Target, a thioredoxin family protein from Glutamicibacter: MKLVLQYFAGCPNWQELEELVLAIMAERNDLELRTQAIATAEEAVEHEFRGSPTLLVDGNDPFASHDAEIGFYCRLYATPSGLAGSPSIEQLRQALAQA

Starting design, a minibinder of 65 residues: MDELFERLPEELRRFFREDLREFLELMRSSPMREFFEEAIEEGDEEKIEMFRQSARNARRLLRRQ

Predicted starting complex, target first:
Amino acid sequence: MKLVLQYFAGCPNWQELEELVLAIMAERNDLELRTQAIATAEEAVEHEFRGSPTLLVDGNDPFASHDAEIGFYCRLYATPSGLAGSPSIEQLRQALAQA
Amino acid sequence: MDELFERLPEELRRFFREDLREFLELMRSSPMREFFEEAIEEGDEEKIEMFRQSARNARRLLRRQ
Repeated sequence: MKLVLQYFAGCPNWQELEELVLAIMAERNDLELRTQAIATAEEAVEHEFRGSPTLLVDGNDPFASHDAEIGFYCRLYATPSGLAGSPSIEQLRQALAQA
Repeated sequence: MDELFERLPEELRRFFREDLREFLELMRSSPMREFFEEAIEEGDEEKIEMFRQSARNARRLLRRQ
């Protein structure tokens, strides 16, 4: 299962998402993670980037359930505890269990 | 009075009037707040557009429920 963490460095929430993904990867040996920095709005359109951070799971965004806008912005997620800058670890486990 | 709110473009202030509280509370406790406050003070239109899009993203998530 190939994971791509797309991010913009100016929106710092990607670091929390990376930590959560790495914690899950420590429990499994079937995950590959790479990062992809998005630096411009043009790159965001080119890569169909839905804000920072975005996690692609085999090329698909598991959190794009409401047509999250393609664009260059700081992305928020709906979690059981409210809006946050990253999915919860349980939301990530569920998204990665669909393989 | 929230200084960040008063510096937002008028269309964004109207857009967020009803749902703005949760988003602003998140912004106050987040490193993102300093990023956008500096962008507004400097007149950085690209970063202000990023903030507008982030705010729209937040509103869509709130309305999804």

The site consists mostly of target loops. Phe8, Phe72, Tyr73 and Cys74 form a largely nonpolar surface that meets binder Met32, Phe35, Phe36 and Met50. Target Leu76 and Leu83 offer another, facing binder residues that include Leu26 and Leu61, while target Asp67 and Glu69 add an acidic edge. All structures and binding outcomes here are computed, not measured. Each candidate modifies the baseline, the best design so far.

## Candidate 1: Met50Ile

The binder takes the change Met50Ile, and predicted binding stays about the same. Methionine touches target Phe8, Phe72 and Tyr73; the shorter isoleucine keeps only the phenylalanines. New salt bridges from binder Arg60 and Arg64 to the acidic edge may offset the loss. The starting design remains the baseline.

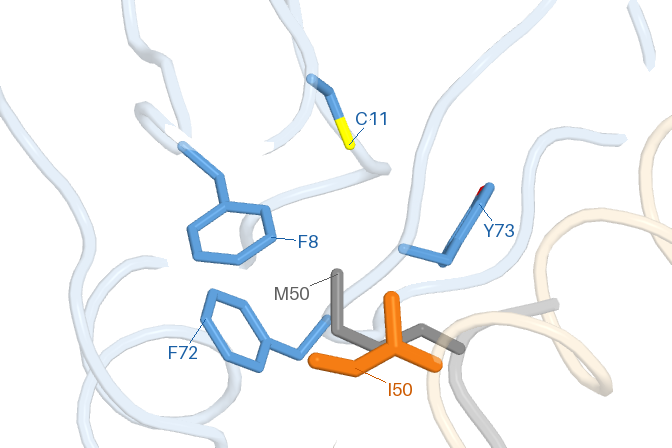
Met50Ile, with the old side chain in gray, the new one in orange, and target Phe8, Cys11, Phe72 and Tyr73 in blue. These views use one predicted model apiece and draw its polar contacts as dashes; the discussion ignores those that don't recur across predictions.

## Candidate 2: Gln53Arg

Consider Gln53Arg, which is expected to leave binding much as it is. Arginine lies against target Glu69 and Tyr73, as glutamine does, and adds a salt bridge to Glu69. The cost of stripping water from both charges may cancel that attraction. The change is not kept.

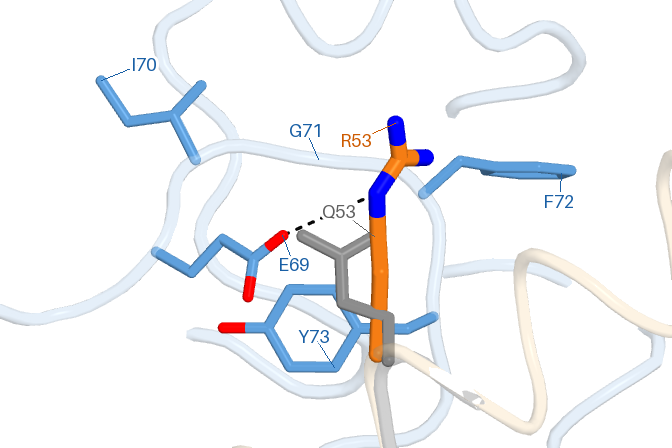
Gln53Arg beside the target stretch from Glu69 to Tyr73.

## Candidate 3: Asn57Trp

Asn57Trp leaves the modelled hold on the target looser than the baseline's. Asparagine rests against target Tyr73 and hydrogen bonds to the Leu76 backbone. The tryptophan variant cannot be placed reliably, so its contacts are unknown; plausibly the large ring cannot fit where a small amide meets the backbone. Asn57 stays.

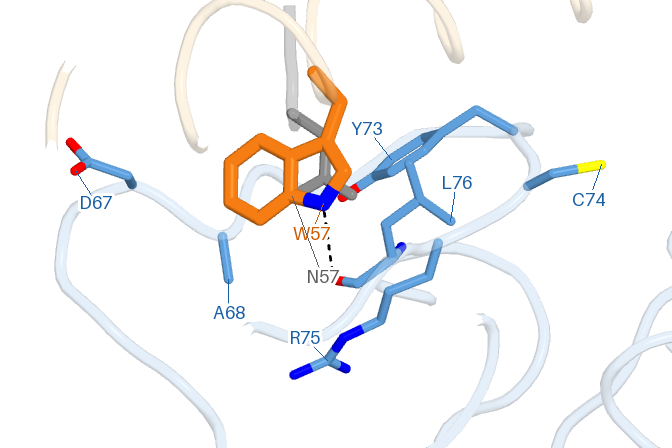
Asn57Trp with target Asp67, Ala68 and Tyr73 through Leu76.

## Candidate 4: Phe35Met

Relative to the baseline, Phe35Met does not appreciably alter the predicted association. Methionine keeps the ring's contact with target Gly10 but loses Phe8, and binder Phe36 and Met50 part from target Cys74 and Phe72, respectively. The contacts do not explain why this costs so little. Phe35 is retained.

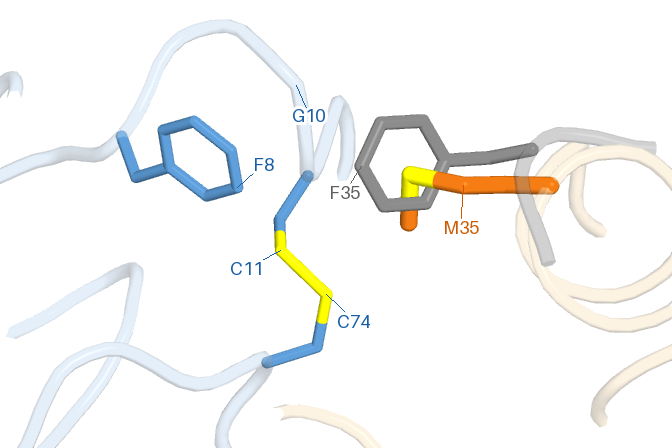
Phe35Met near target Phe8, Gly10, Cys11 and Cys74.

## Candidate 5: Glu22Trp

For Glu22Trp, the computed binding outlook is neutral. Tryptophan still touches target Leu83 but gives up glutamate's hydrogen bond to its backbone. That bond may be worth little, or new links from binder Arg60 and Arg64 to the acidic edge may compensate. The baseline stands.

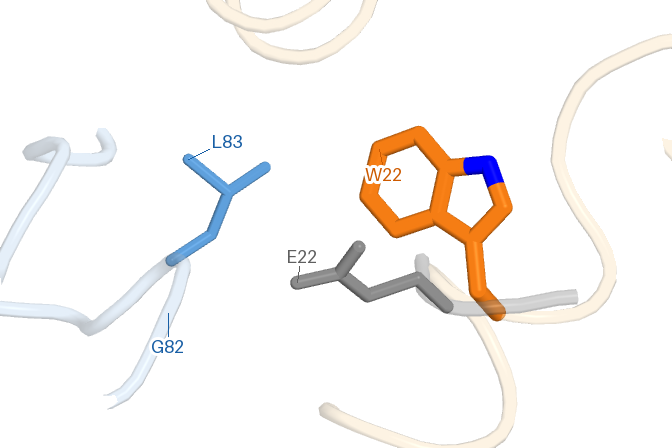
Glu22Trp next to target Gly82 and Leu83.

## Candidate 6: Phe23Ile

The change Phe23Ile is made, with no clear effect on predicted binding. Phenylalanine reaches target Leu76, whereas isoleucine has no lasting contact, and binder Leu26 shifts from target Leu76 to Leu83. The ring appears dispensable here, but with nothing gained the change is dropped.

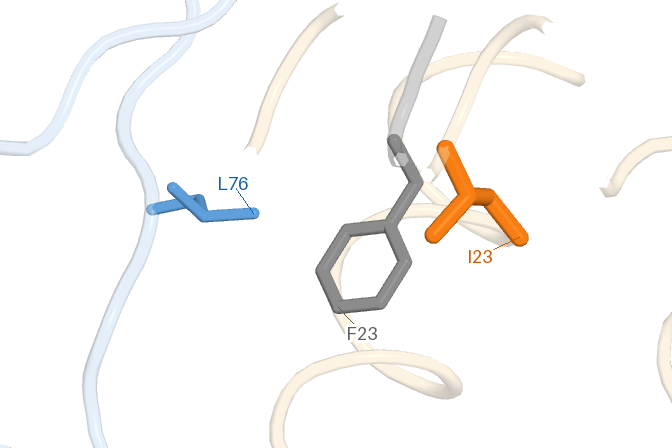
Phe23Ile with target Leu76.

## Candidate 7: Leu26Ala

Consider Leu26Ala, which leaves modelled binding about level. Trimming the leucine removes its contact with target Leu76, and alanine only grazes Leu83. Binder Arg60 meanwhile pairs with target Glu69, possibly masking a loss of nonpolar contact. The baseline keeps Leu26.

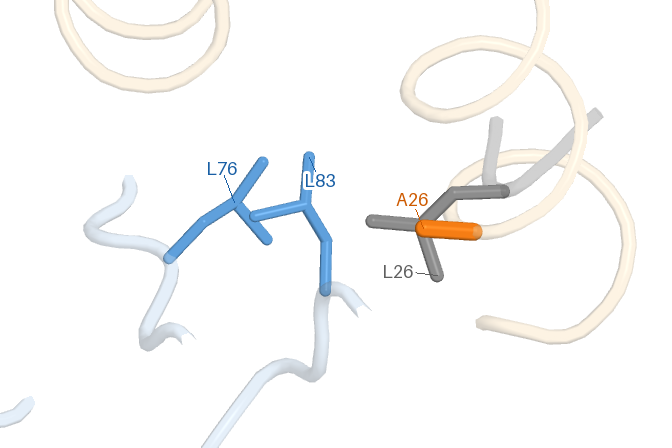
Leu26Ala with target Leu76 and Leu83.

## Candidate 8: Gln53Tyr

Gln53Tyr leaves the predicted hold roughly as it is. Tyrosine stays against target Tyr73 and exchanges glutamine's contact with Glu69 for one with Gly71. Binder Leu26 and Met32 also reach target Leu83 and Leu76, respectively, without evident benefit. The change is set aside.

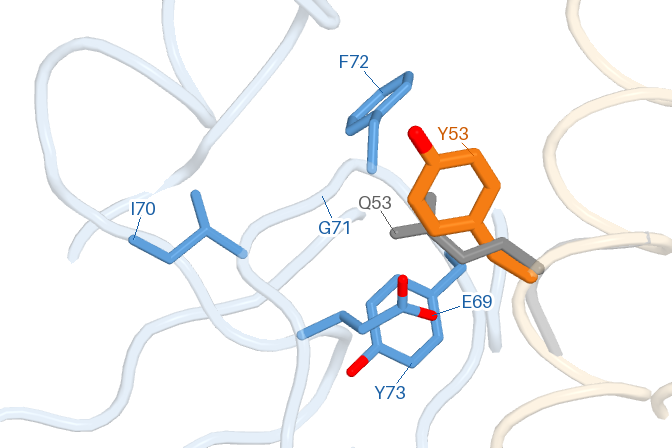
Gln53Tyr alongside target Glu69 through Tyr73.

## Candidate 9: Leu61Val

Against the baseline, Leu61Val makes little difference to the computed association. Leucine touches target Leu76, Tyr77, Ala78 and Leu83; valine, a carbon smaller, keeps all but Leu76. Binder Leu26 gains contact with target Leu83 and Ala84, which may make up the difference. Valine is not adopted.

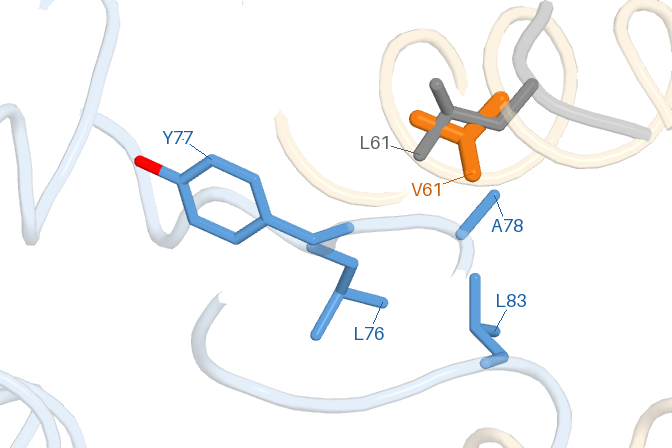
Leu61Val among target Leu76, Tyr77, Ala78 and Leu83.

## Candidate 10: Gln53Val

The predicted outlook for Gln53Val is neutral. Valine keeps target Tyr73 but loses Glu69, and binder Asn57 loses its hydrogen bond to the target backbone. Glutamine, arginine, tyrosine and valine all touch Tyr73 and fare alike, suggesting a permissive position. Gln53 remains.

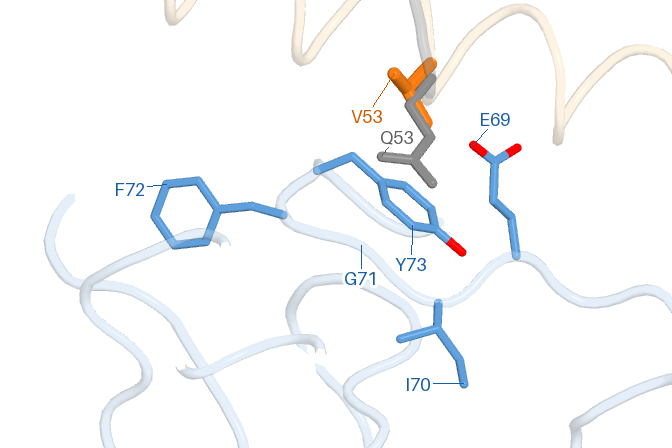
Gln53Val with target Glu69, Ile70, Gly71, Phe72 and Tyr73.

## Candidate 11: Arg56His

The binder receives Arg56His, and expected binding is essentially unchanged. Arginine's salt bridge to target Glu69 gives way to a glancing contact from histidine. Binder Arg60 now pairs with Glu69, so the arginines may be able to cover for each other. The baseline is still the starting design.

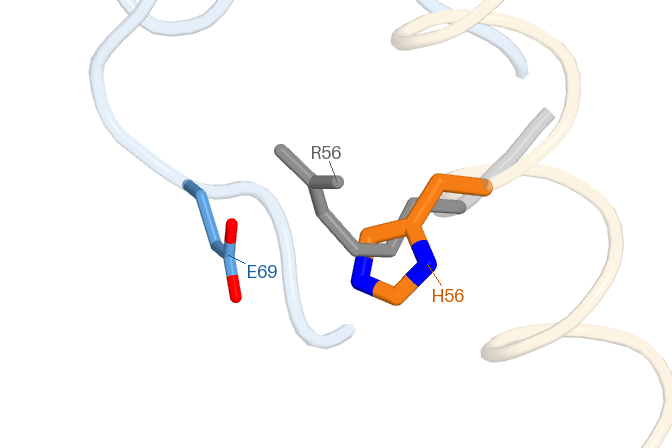
Arg56His beside target Glu69.

## Candidate 12: Leu61Ile

Consider Leu61Ile, which is predicted to improve binding. Isoleucine meets the same target residues as leucine: Leu76, Tyr77, Ala78 and Leu83. Elsewhere, binder Leu26 gains target Leu83, and binder Met32 gains target Asn13 and Leu76. Isoleucine branches near the backbone, like valine, yet still reaches Leu76, a combination that may seat the helix better. This becomes the baseline.

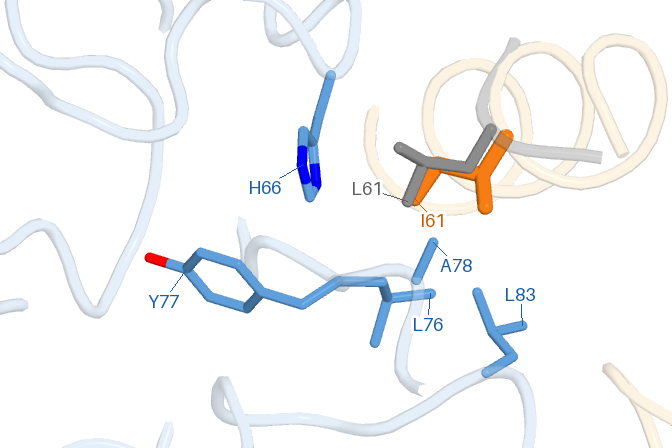
Leu61Ile with target His66, Leu76, Tyr77, Ala78 and Leu83.

## Candidate 13: Ser29Ile

Ser29Ile makes the modelled hold much tighter than the baseline's. Serine, in a binder loop, has no persistent target contact, while isoleucine settles against target Leu83 and Ala84. Burying more nonpolar surface is a likely reason.

The wider interface adjusts too. Binder Glu46 meets target Phe72 and binder Gln53 hydrogen bonds to the backbone of target Ile70, while binder Glu22 releases Leu83. The new baseline carries both Ile29 and Ile61.

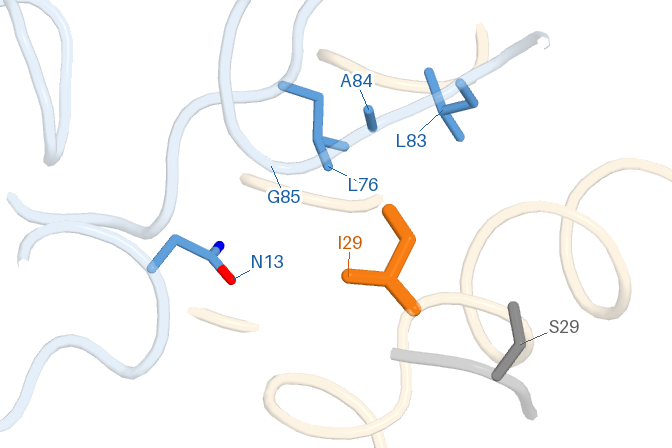
Ser29Ile, with the old binder laid onto the new pose, near target Asn13, Leu76, Leu83, Ala84 and Gly85.

## Candidate 14: Leu26Met

Relative to this baseline, Leu26Met greatly weakens the predicted association. Leucine sits against target Leu76 and Leu83, but methionine merely brushes them. Binder Met32 also loses Leu76, and binder Phe35 loses target Pro12 and Cys74. A flexible, unbranched chain may fill this space poorly and unsettle its neighbours. The change is discarded.

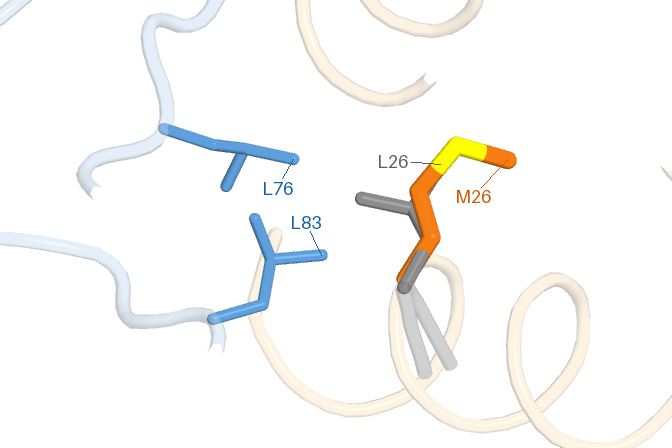
Leu26Met near target Leu76 and Leu83.

## Candidate 15: Leu26Ile

For Leu26Ile, the computed outlook is strongly negative, and Leu26 stays. Isoleucine keeps target Leu76 but loses Leu83. Binder Ile29 also comes off Leu83, and binder Met32 leaves target Asn13 and Leu76. Since alanine is tolerated here in the starting design, leucine's shape may matter only once Ile29 and Ile61 share the patch. Alanine is untested on this baseline, so that remains an inference.

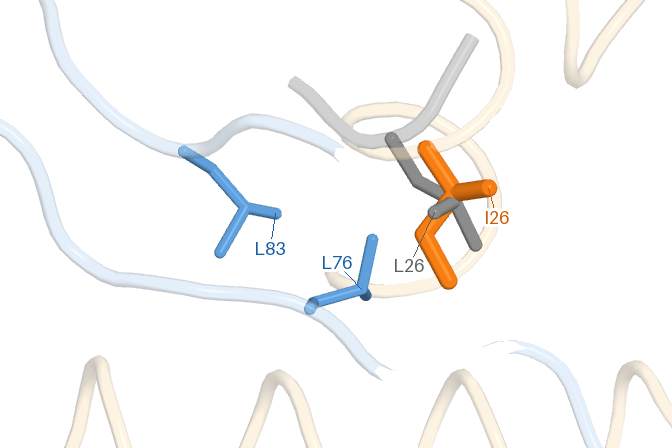
Leu26Ile beside target Leu76 and Leu83.

## Candidate 16: Arg64Glu

The change Arg64Glu is made, and predicted binding declines sharply. In this baseline, arginine forms a salt bridge with target Asp67; glutamate only skims Ser65. Reversing the charge removes the attraction and probably adds repulsion from the acidic edge. Binder Met32 and Phe35 lose contacts as well. Arg64 is kept.

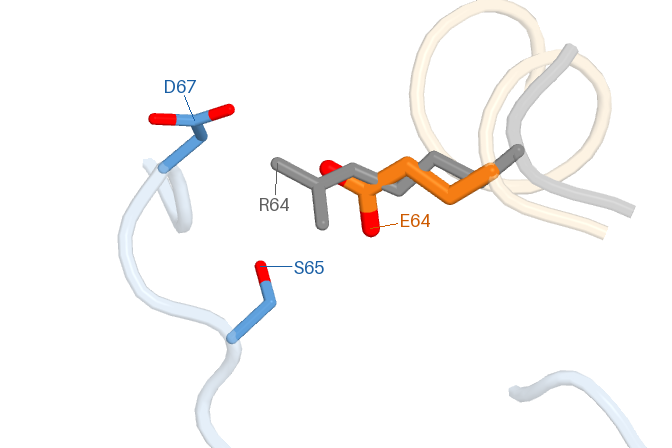
Arg64Glu with target Ser65 and Asp67.

## Candidate 17: Met50Leu

Consider Met50Leu, which is expected to worsen binding greatly. Leucine retains target Phe8 and Phe72 but misses Tyr73. Isoleucine does the same without penalty in the starting design, so that loss alone is an incomplete explanation. Here binder Phe35 also leaves target Phe8 and Cys74, and binder Glu46 leaves Phe72. The wider disruption, the different baseline or both may be responsible. Met50 stays.

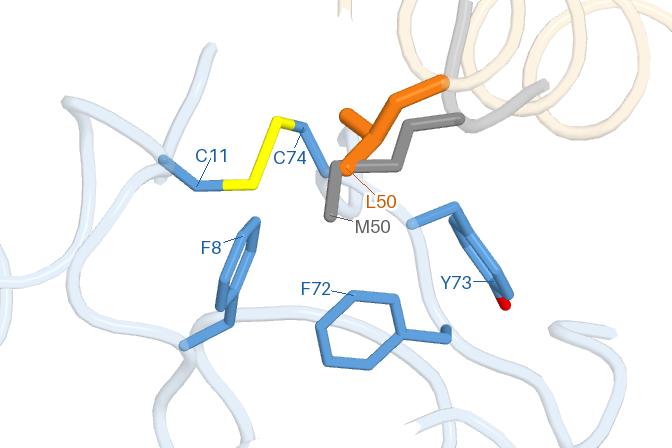
Met50Leu among target Phe8, Cys11, Phe72, Tyr73 and Cys74.

## Candidate 18: Ala58Met

Ala58Met leaves the predicted hold far looser. Alanine scarcely reaches target Leu76 and Leu83, and methionine presses against both. However, binder Met32 loses target Asn13 and Leu76, and binder Phe36 loses target Cys74. The extra bulk may wedge apart surfaces that already fit. The baseline keeps Ala58.

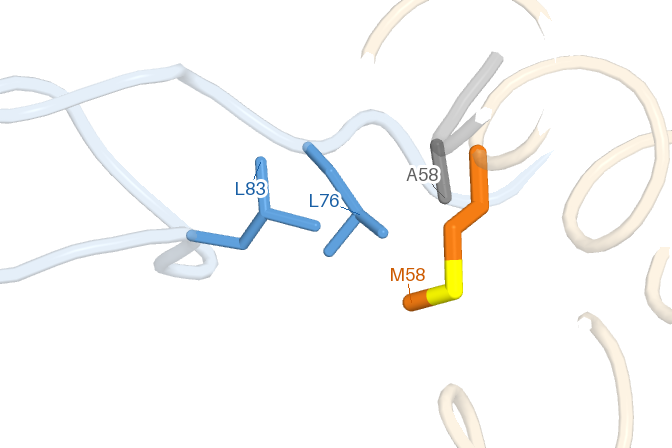
Ala58Met with target Leu76 and Leu83.

## Candidate 19: Ile61Phe

Compared with the baseline, Ile61Phe severely weakens the modelled association. Isoleucine nestles among target Leu76, Tyr77, Ala78 and Leu83, whereas the phenylalanine variant yields no trustworthy bound arrangement. With valine, leucine and isoleucine all accommodated, the rigid ring is probably too large. Ile61 remains.

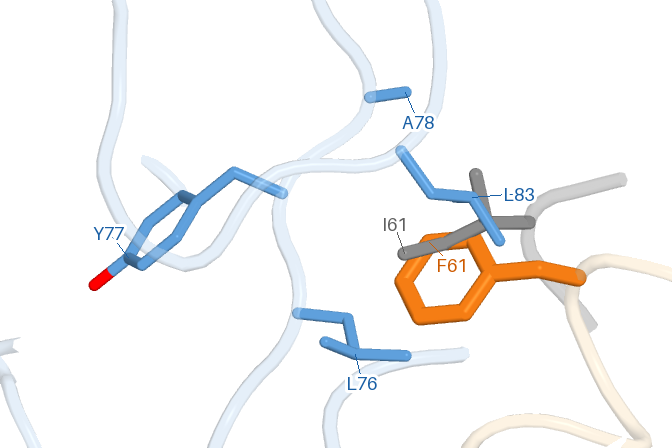
Ile61Phe with target Leu76, Tyr77, Ala78 and Leu83.

## The resulting design

The best design is candidate 13, which combines Leu61Ile and Ser29Ile. It is predicted to bind far better than the start, and its interface is modelled with confidence.

Final sequence: MDELFERLPEELRRFFREDLREFLELMRISPMREFFEEAIEEGDEEKIEMFRQSARNARRILRRQ

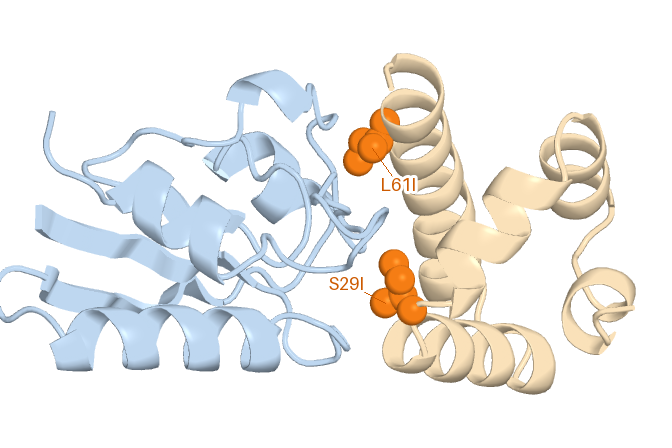
The whole final complex, with the target in pale blue, the binder in pale orange, and the changed side chains Ile29 and Ile61 as orange spheres.

## What this target wants

The predictions favor closely fitted, branched nonpolar side chains around target Leu76, Leu83 and Ala84: isoleucine at binder positions 29 and 61, leucine at 26, and a small alanine at 58. On the surface around target Phe8 and Phe72 to Cys74, they favor keeping binder Met50, accompanied by Met32, Phe35 and Phe36.

In the preferred model, small polar residues meet the target backbone, with binder Ser54 bonding to Cys74 and Asn57 to Leu76, though only Asn57 is tested. Positive charge suits the acidic edge, where binder Arg64 pairs with target Asp67, and Arg56 and Arg60 with Glu69. Binder position 53 accepts varied chemistry, and 22, 23, 35 and 56 each tolerate the change tried, although all of these results come from the starting design.

The predictions argue against large aromatic rings at binder positions 57 and 61, added bulk at 58, and negative charge at 64. With Ile29 and Ile61 in place, they also disfavor even conservative swaps: methionine or isoleucine at 26, and leucine at 50.